# Shaping a minibinder against nicotinamidase

The surface of nicotinamidase that this binder covers is made mostly of loops, with a short stretch of helix. It mixes aromatic rings, prolines, exposed backbone and charged side chains. Against it sits a minibinder of 69 residues in three helices.

Target sequence: MPKEALIVVDMQRDFMPGGALPVPEGDTIIPKCNEYIKKFKEKGALIVATRDWHPPNHISFKERGGPWPPHCVQNTPGAEFVVDLPEDAIIISKATEPDKEAYSGFEGTNLAEILRENGVEKVYICGVATEYCVKATALDAVRHGFETYLLSDAVKGINPEDEKKALEEMKRAGVKIL

Starting binder: QKYYDEEEFRLFLENAEEAGRSPSYAYFEYRMFASHVAYTSDDPEEREEYKKVYPEIAEGLAKAEEAER

Modelled complex:
Amino acid sequence: MPKEALIVVDMQRDFMPGGALPVPEGDTIIPKCNEYIKKFKEKGALIVATRDWHPPNHISFKERGGPWPPHCVQNTPGAEFVVDLPEDAIIISKATEPDKEAYSGFEGTNLAEILRENGVEKVYICGVATEYCVKATALDAVRHGFETYLLSDAVKGINPEDEKKALEEMKRAGVKIL
Amino acid sequence: QKYYDEEEFRLFLENAEEAGRSPSYAYFEYRMFASHVAYTSDDPEEREEYKKVYPEIAEGLAKAEEAER
């Protein structure tokens, strides 16, 4: 029945101001994300939320030589969602193994299979960060054959120049910027 | 005349190798790290410094990606 899905990317406490790896002003899109969650749920769309869900010894952490402080560690407050997800939302946990990183919600997950099994044809993407996990997820959605839309009023990134380049890259790949 | 910390980037190369990734992945992650520092560090001198070096990182990434095709 649902031909549409909303994919809410990595809207987690550690990525908000005050978190371990903040997106500057990332919390400002929370109200808009919640509006979209409610609107898409009311339309009968599938609601998907991706999350970083790292073990404490994840390869991306500084003690392993990676770029980041510990963040979104499994079963910690930092990994908790900051948006109002319905009880039947599909949760996609990524980068869950110590030696594997994933920026796209499709990478190393069953997201594509879930979307197909639910008859999804169109995906709408919001969340953080525009130029990283959001872009990677949107590009993978196109590669998997989904008609892909970016909700540009409900994304936030870190580097404004790179955000602009990411939007251009997504558009060139066939993502429809709304 | 270094545009980025070579010792710091070496750690990114080692991390990428451990993860079974290419050198372009190390550039990609280092650029992400540098960009985050440039826009979130509490030290304004550090923010300015990383803004100066990250175009060189971006150039390195583009070259590595082309070489790996």

Every structure and binding effect described here is computed, not measured. Each design makes its edits to the current lead, the best binder so far, and is compared with it.

## 1. Asn15Ile and Arg21Gln

Binder Asn15, in the first helix, hydrogen bonds to the backbone of target Ile59 and Arg64 and lies against Gly65. Binder Arg21, in a loop, bonds to the backbone of target Glu101 and forms a salt bridge with Glu107. Could these edits give the binder a tighter hold?

Result: No, a looser hold is predicted. The binder cannot be placed reliably, so its new contacts are unknown. Isoleucine's side chain cannot hydrogen bond and glutamine has no charge, and either loss may matter.

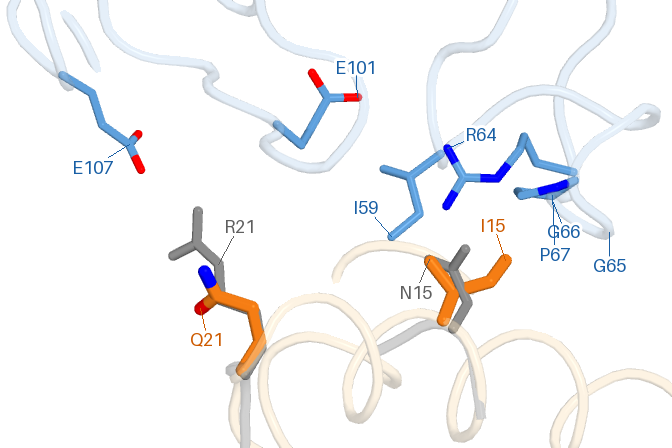
Asn15Ile and Arg21Gln near target Ile59, Arg64, Glu101 and Glu107, with old side chains gray, new ones orange and target residues blue. Only one of the repeated predictions is pictured each time, with dashes for its possible hydrogen bonds; the description keeps to bonds found in a majority of the models.

## 2. Leu11Phe and Phe28Tyr

Binder Leu11 only grazes target Gly65, while Phe28, in the second helix, rests against target Tyr103. Is this variant affinity-enhancing, affinity-reducing or neutral?

Result: Strongly affinity-reducing, by prediction. No dependable binding position emerges. Both edits add bulk, so crowding is possible, but there are no contacts to confirm it.

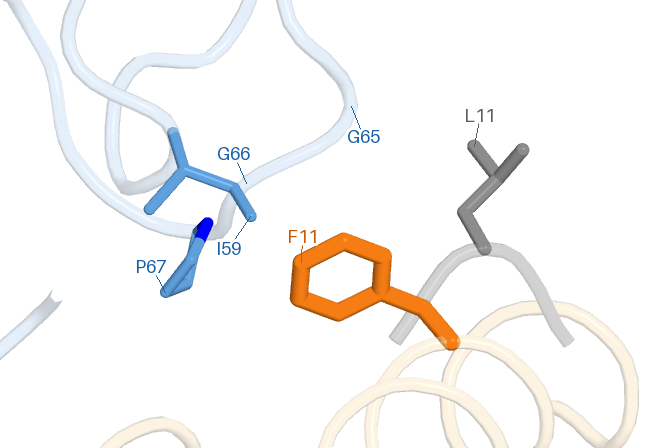
Leu11Phe beside target Ile59, Gly65, Gly66 and Pro67.

## 3. Glu18Arg, Ala19Glu and Arg31Glu

Binder Glu18 touches target Ile59 and pairs with Arg64, close to the like-charged Asp99. Binder Ala19 brushes target Ile59. Binder Arg31 forms a salt bridge with target Asp162, near the like-charged Lys165. Gain, loss or no change?

Result: A predicted loss. Arg18 makes no lasting contact, and Glu19 takes over the old role of Glu18. Glu31 now faces target Asp162 with the same charge, and binder Ser35 and Tyr54 lose their hydrogen bonds to target Asn159. Turning an attraction into a repulsion plausibly contributes.

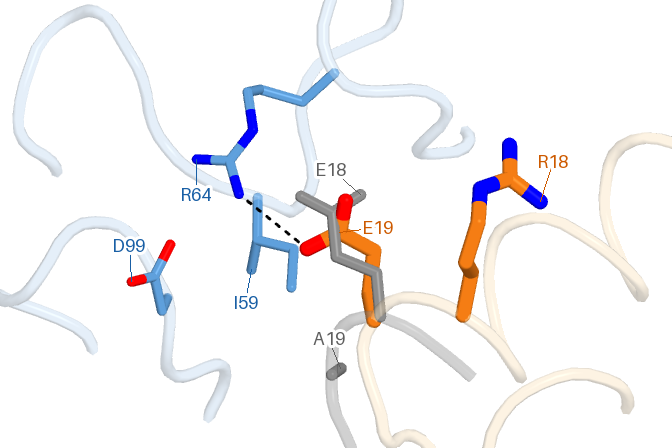
Glu18Arg and Ala19Glu near target Ile59, Arg64 and Asp99.

## 4. Arg10Glu, His36Tyr and Glu45Asp

Binder Arg10 and Glu45 have no steady contact with the target. His36, in the second helix, lies against target Leu21 and Trp68 and hydrogen bonds to the backbone of Pro22. Could these edits tighten the hold?

Result: Yes, a tighter hold is predicted, and this design becomes the current lead. Tyr36 keeps histidine's contacts and adds packing against target Pro22 and Ile158, while Glu10 and Asp45 stay clear of the target. Elsewhere, binder Ser35 gains a hydrogen bond to target Asp162, and binder Asn15 loses its backbone bonds. The larger ring probably fills this nonpolar patch better, though the three edits are not separated.

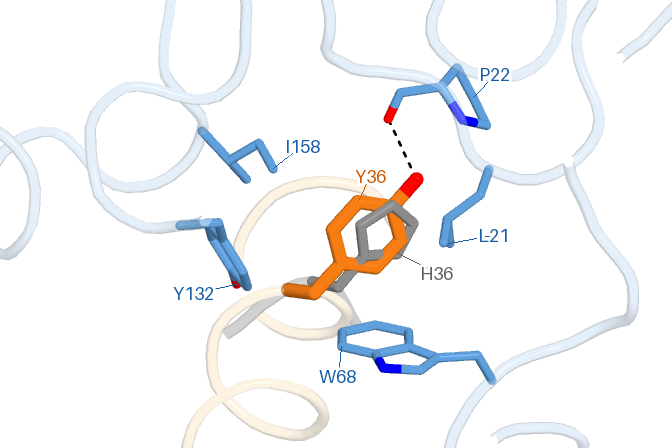
His36Tyr among target Leu21, Pro22, Trp68, Tyr132 and Ile158.

## 5. Ser35Tyr and Tyr39Trp

Binder Ser35 hydrogen bonds to target Asn159 and Asp162. One turn along the helix, Tyr39 covers target Ile158, Asn159 and Pro160. Do these edits enhance affinity, reduce it or leave it alone?

Result: They are predicted to reduce it sharply. The binder's placement becomes uncertain. Two enlarged side chains may not fit against the same short stretch of target, especially where a small serine sits within bonding distance.

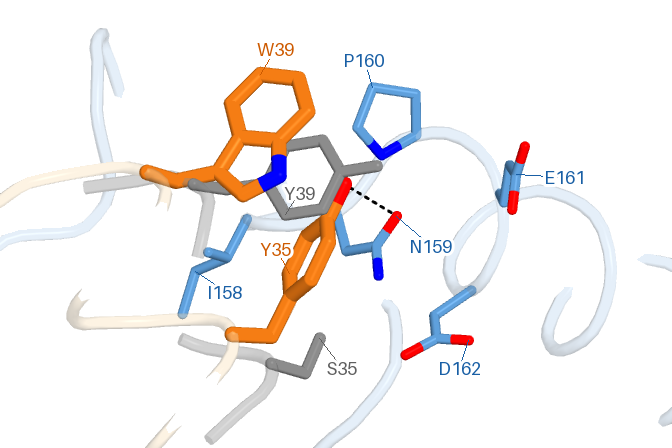
Ser35Tyr and Tyr39Trp facing target Ile158 through Asp162.

## 6. Tyr25Glu, Glu29Gln and Ser41Gly

Binder Tyr25 lightly touches target Glu101 and Tyr103, and binder Glu29 sits near the like charge of that same Glu101. Ser41, in a binder loop, has no stable contact. Gain, loss or no change?

Result: A large predicted loss. Gln29 hydrogen bonds to target Tyr103, but Glu25 and Gly41 engage nothing, and binder Tyr36 loses its bond to the backbone of target Pro22. Relieving one repulsion is evidently not enough. Position 25 may be a poor place for an acid, given the nearby target Glu101.

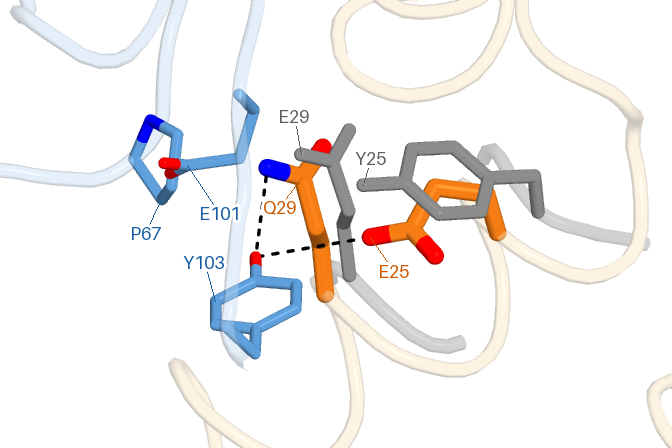
Glu29Gln and Tyr25Glu near target Pro67, Glu101 and Tyr103.

## 7. Glu8Tyr, Asn15Val and Met32Glu

Binder Glu8 has no steady partner, and Asn15 now only skims target Arg64 and Gly65. Binder Met32 nestles against target Tyr103 and Tyr132, and its backbone bonds to Tyr132. Could these edits strengthen the grip?

Result: No, the modelled grip is looser. Tyr8 finds no partner, and Val15 meets target Gly65. Glu32 keeps the Tyr132 contacts and trades target Tyr103 for Trp68, while binder Tyr36 stops packing against target Pro22. Placing a charge among aromatic rings likely costs more in lost hydration than it returns.

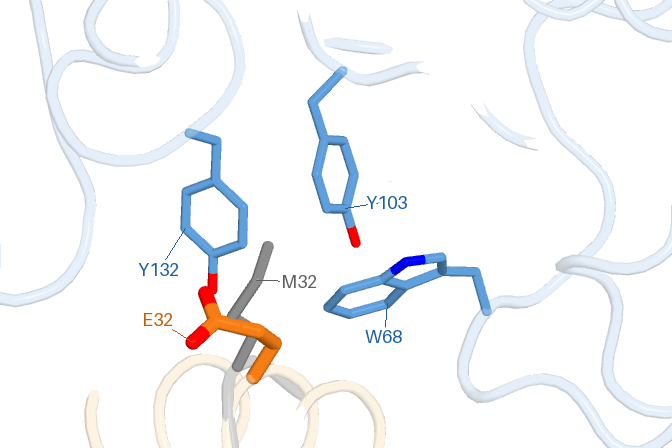
Met32Glu among target Trp68, Tyr103 and Tyr132.

## 8. Asn15Glu, Arg31Asn and Tyr36Phe

Binder Asn15 skims target Arg64 and Gly65, and Arg31 pairs with target Asp162. Binder Tyr36 contacts target Leu21, Pro22, Trp68 and Ile158 and bonds to the Pro22 backbone. Is this variant affinity-enhancing, affinity-reducing or neutral?

Result: Strongly affinity-reducing in the prediction, with no trustworthy arrangement of the complex. The edits remove a positive charge and a hydroxyl and add an acid, and their separate effects cannot be read.

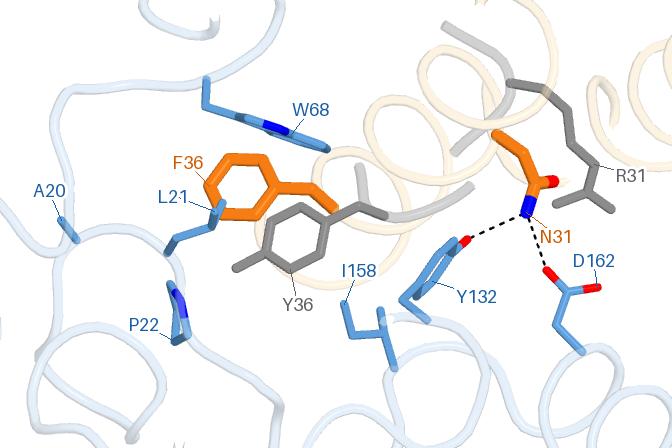
Tyr36Phe and Arg31Asn with target Leu21, Pro22, Trp68, Ile158 and Asp162.

## 9. Phe33Met, Tyr36Phe and Thr40Leu

These binder residues line the second helix. Phe33 lies against target Lys62, Pro67 and Trp68, Tyr36 holds its patch around target Pro22, and Thr40 touches target Pro24. Gain, loss or no change?

Result: A large computed loss. Met33 retains only target Pro67. Phe36 keeps target Leu21 and Trp68 but gives up Pro22 and Ile158, while Leu40 reaches both Pro22 and Pro24. Without its hydroxyl, the ring at 36 cannot bond to the target backbone. That, with thinner packing at 33, probably outweighs what leucine adds.

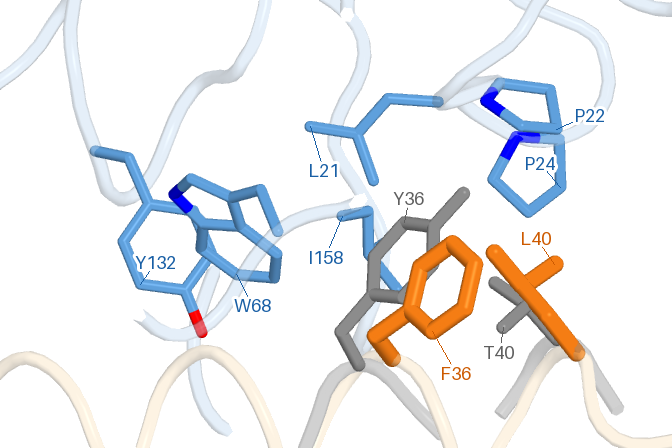
Tyr36Phe and Thr40Leu near target Leu21, Pro22, Pro24, Trp68 and Ile158.

## 10. Met32Tyr and Tyr36Phe

Binder Met32 sits against target Tyr103 and Tyr132, one turn from Tyr36 and its bond to the backbone of target Pro22. Could this pair of edits give a firmer hold?

Result: No, a much looser hold is expected. Tyr32 extends its contacts to target Trp68 and Ile158, while Phe36 loses Ile158 and the backbone bond. Wider contact at 32 does not rescue the design. All three designs carrying Tyr36Phe fall far behind, which points to the hydroxyl, although that edit never appears alone.

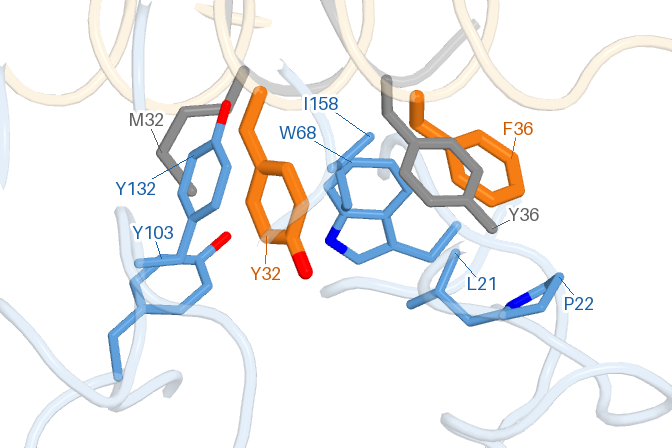
Tyr36Phe and Met32Tyr among target Leu21, Pro22, Trp68, Tyr103, Tyr132 and Ile158.

## 11. Arg31Lys and Tyr39Lys

Binder Arg31 pairs with target Asp162, and Tyr39 spans target Ile158, Asn159 and Pro160. Does placing lysine at both enhance affinity, reduce it or have no effect?

Result: It reduces predicted affinity. Lys31 keeps the charge but forms no steady salt bridge, and Lys39 touches only target Ile158. Binder Tyr54 also loses its bond to target Asn159. A flexible chain seems a poor substitute for a flat ring here, though the lost salt bridge may share the cost.

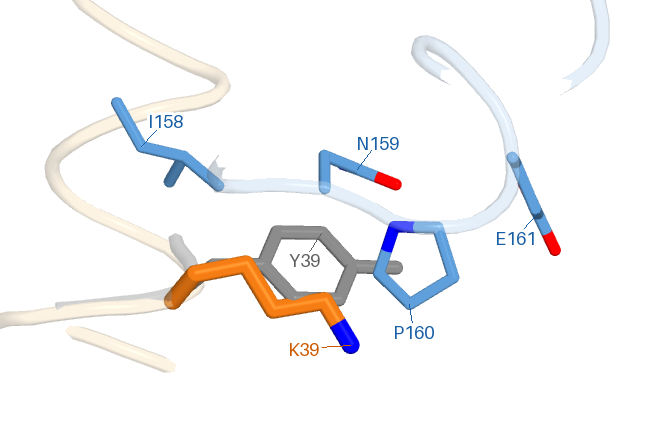
Tyr39Lys beside target Ile158, Asn159, Pro160 and Glu161.

## 12. Arg31Leu, Met32Tyr and Phe33Glu

Binder Arg31 reaches target Asp162, Met32 meets target Tyr103 and Tyr132, and Phe33 leans on target Lys62, Pro67 and Trp68. Gain, loss or no change?

Result: A large predicted loss, and the binder has no well-defined position. Glutamate at 33 would bring a charge against proline and tryptophan, a likely mismatch, but the other two edits may also contribute.

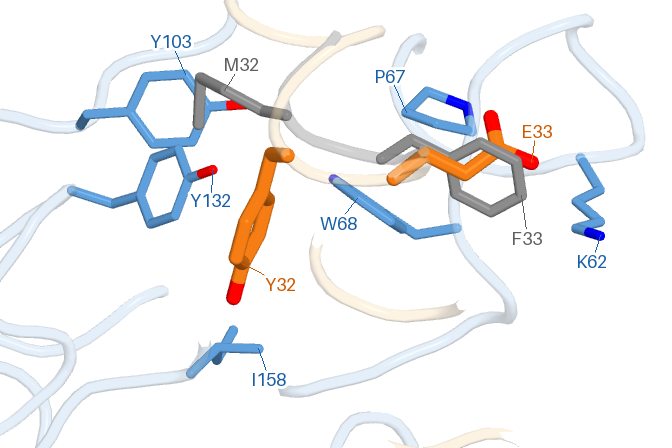
Met32Tyr and Phe33Glu near target Lys62, Pro67, Trp68, Tyr103 and Tyr132.

## 13. Glu8Arg and Ala16Ser

Binder Glu8 and Ala16 both lie in the first helix, and neither has a steady contact with the target. Could these edits tighten the hold?

Result: Yes, a much tighter hold is predicted, and this design becomes the current lead. Arg8 lies along target Lys62 and Gly65 despite the lysine's like charge, and Ser16 grazes target Ile59. Binder Phe12 gains target Ile59, Ala19 meets target Asp99, and Asn15 again bonds to the backbone of target Arg64.

The first helix appears better seated, perhaps through arginine's reach, though serine may help too. Binder Arg31 loses its salt bridge to target Asp162, so that pairing seems dispensable.

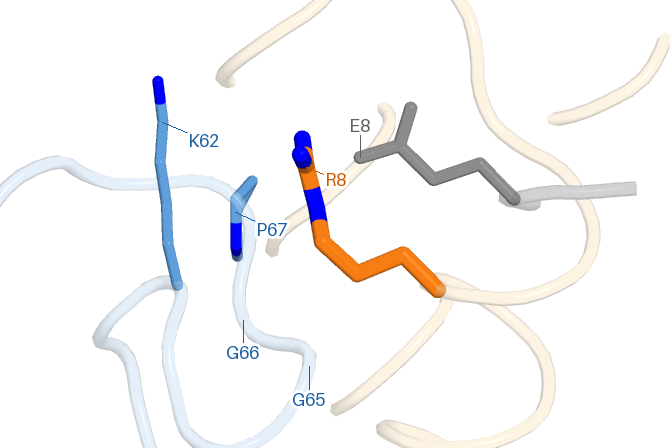
Glu8Arg beside target Lys62, Gly65, Gly66 and Pro67.

## 14. Phe12Tyr, Tyr25Glu and Tyr30Ser

Binder Phe12 covers target Ile59, Gly65, Gly66 and Pro67, and Tyr25 now rests on target Ile59 and Glu101. Binder Tyr30 bonds to the backbone of target Gly65 and lies over Gly66 and Pro67. Is this variant affinity-enhancing, affinity-reducing or neutral?

Result: Affinity-reducing, as modelled. Tyr12 preserves phenylalanine's contacts, but Glu25 has none and Ser30 only brushes target Pro67. The two missing rings are the likelier cause, as serine is too short to stand in for tyrosine.

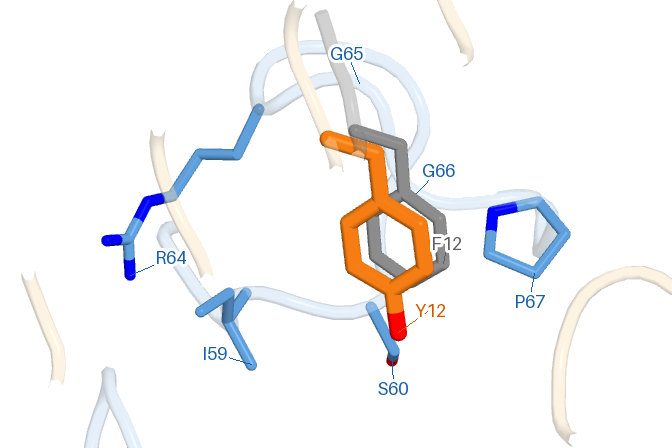
Phe12Tyr near target Ile59, Arg64, Gly65, Gly66 and Pro67.

## 15. Ile57Leu, Ala58Ser and Lys63Glu

All three binder residues belong to the third helix, and none makes steady contact with the target. Gain, loss or no change?

Result: A predicted gain, and this design becomes the current lead. The new side chains also stay off the target, so contacts do not explain the improvement. An effect on the binder's own fold or charge is possible.

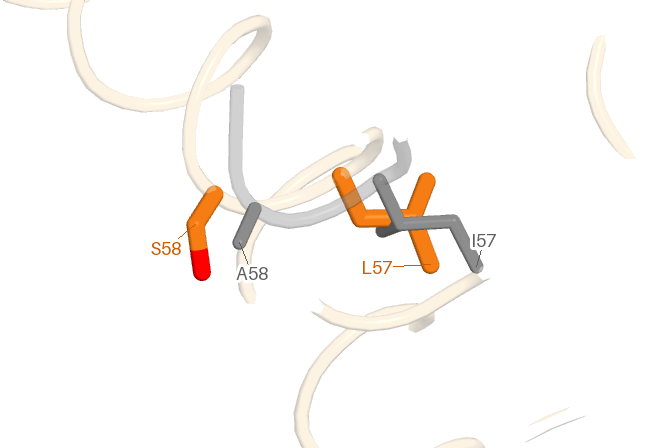
Ile57Leu and Ala58Ser, with no target residue near enough to be drawn.

## What this target wants from a binder

Design 15 is the best overall, predicted to bind far better than the start and with a confidently modelled interface. It carries Glu8Arg, Arg10Glu, Ala16Ser, His36Tyr, Glu45Asp, Ile57Leu, Ala58Ser and Lys63Glu.

Final binder: QKYYDEERFELFLENSEEAGRSPSYAYFEYRMFASYVAYTSDDPDEREEYKKVYPELSEGLAEAEEAER

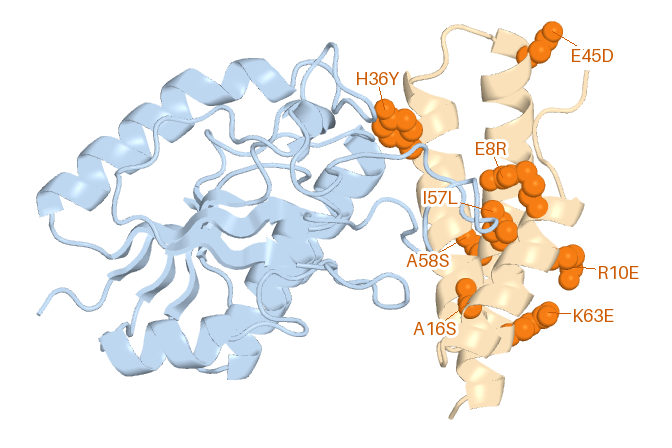
The whole final complex, with the target pale blue, the binder pale orange and side chains that differ from the start as orange spheres.

Because edits come in groups, each preference is an inference. The predictions favor a second helix rich in nonpolar and aromatic side chains. Binder Tyr36 packs against target Leu21, Pro22, Trp68 and Ile158 while bonding to the Pro22 backbone. Flexible, uncharged Met32 fits among target Trp68, Tyr103 and Tyr132. Rings suit binder positions 25 (against target Ile59 and Glu101), 28 (Tyr103), 33 (Pro67 and Trp68) and 39 (Asn159 and Pro160), and small, polar Ser35 bonds to target Asn159 and Asp162.

For the target loop from Ile59 to Pro67, the predictions favor flat rings and hydrogen bond donors. Binder Phe12 and Tyr30 cover its glycines and proline, while Arg8, Asn15 and Tyr30 bond to the backbone of target Lys62, Arg64 and Gly65, respectively.

The predictions disfavor designs that remove the hydroxyl at binder position 36, enlarge 35 and 39 together, put lysine at 39, or place an acid at 25, 31, 32 or 33.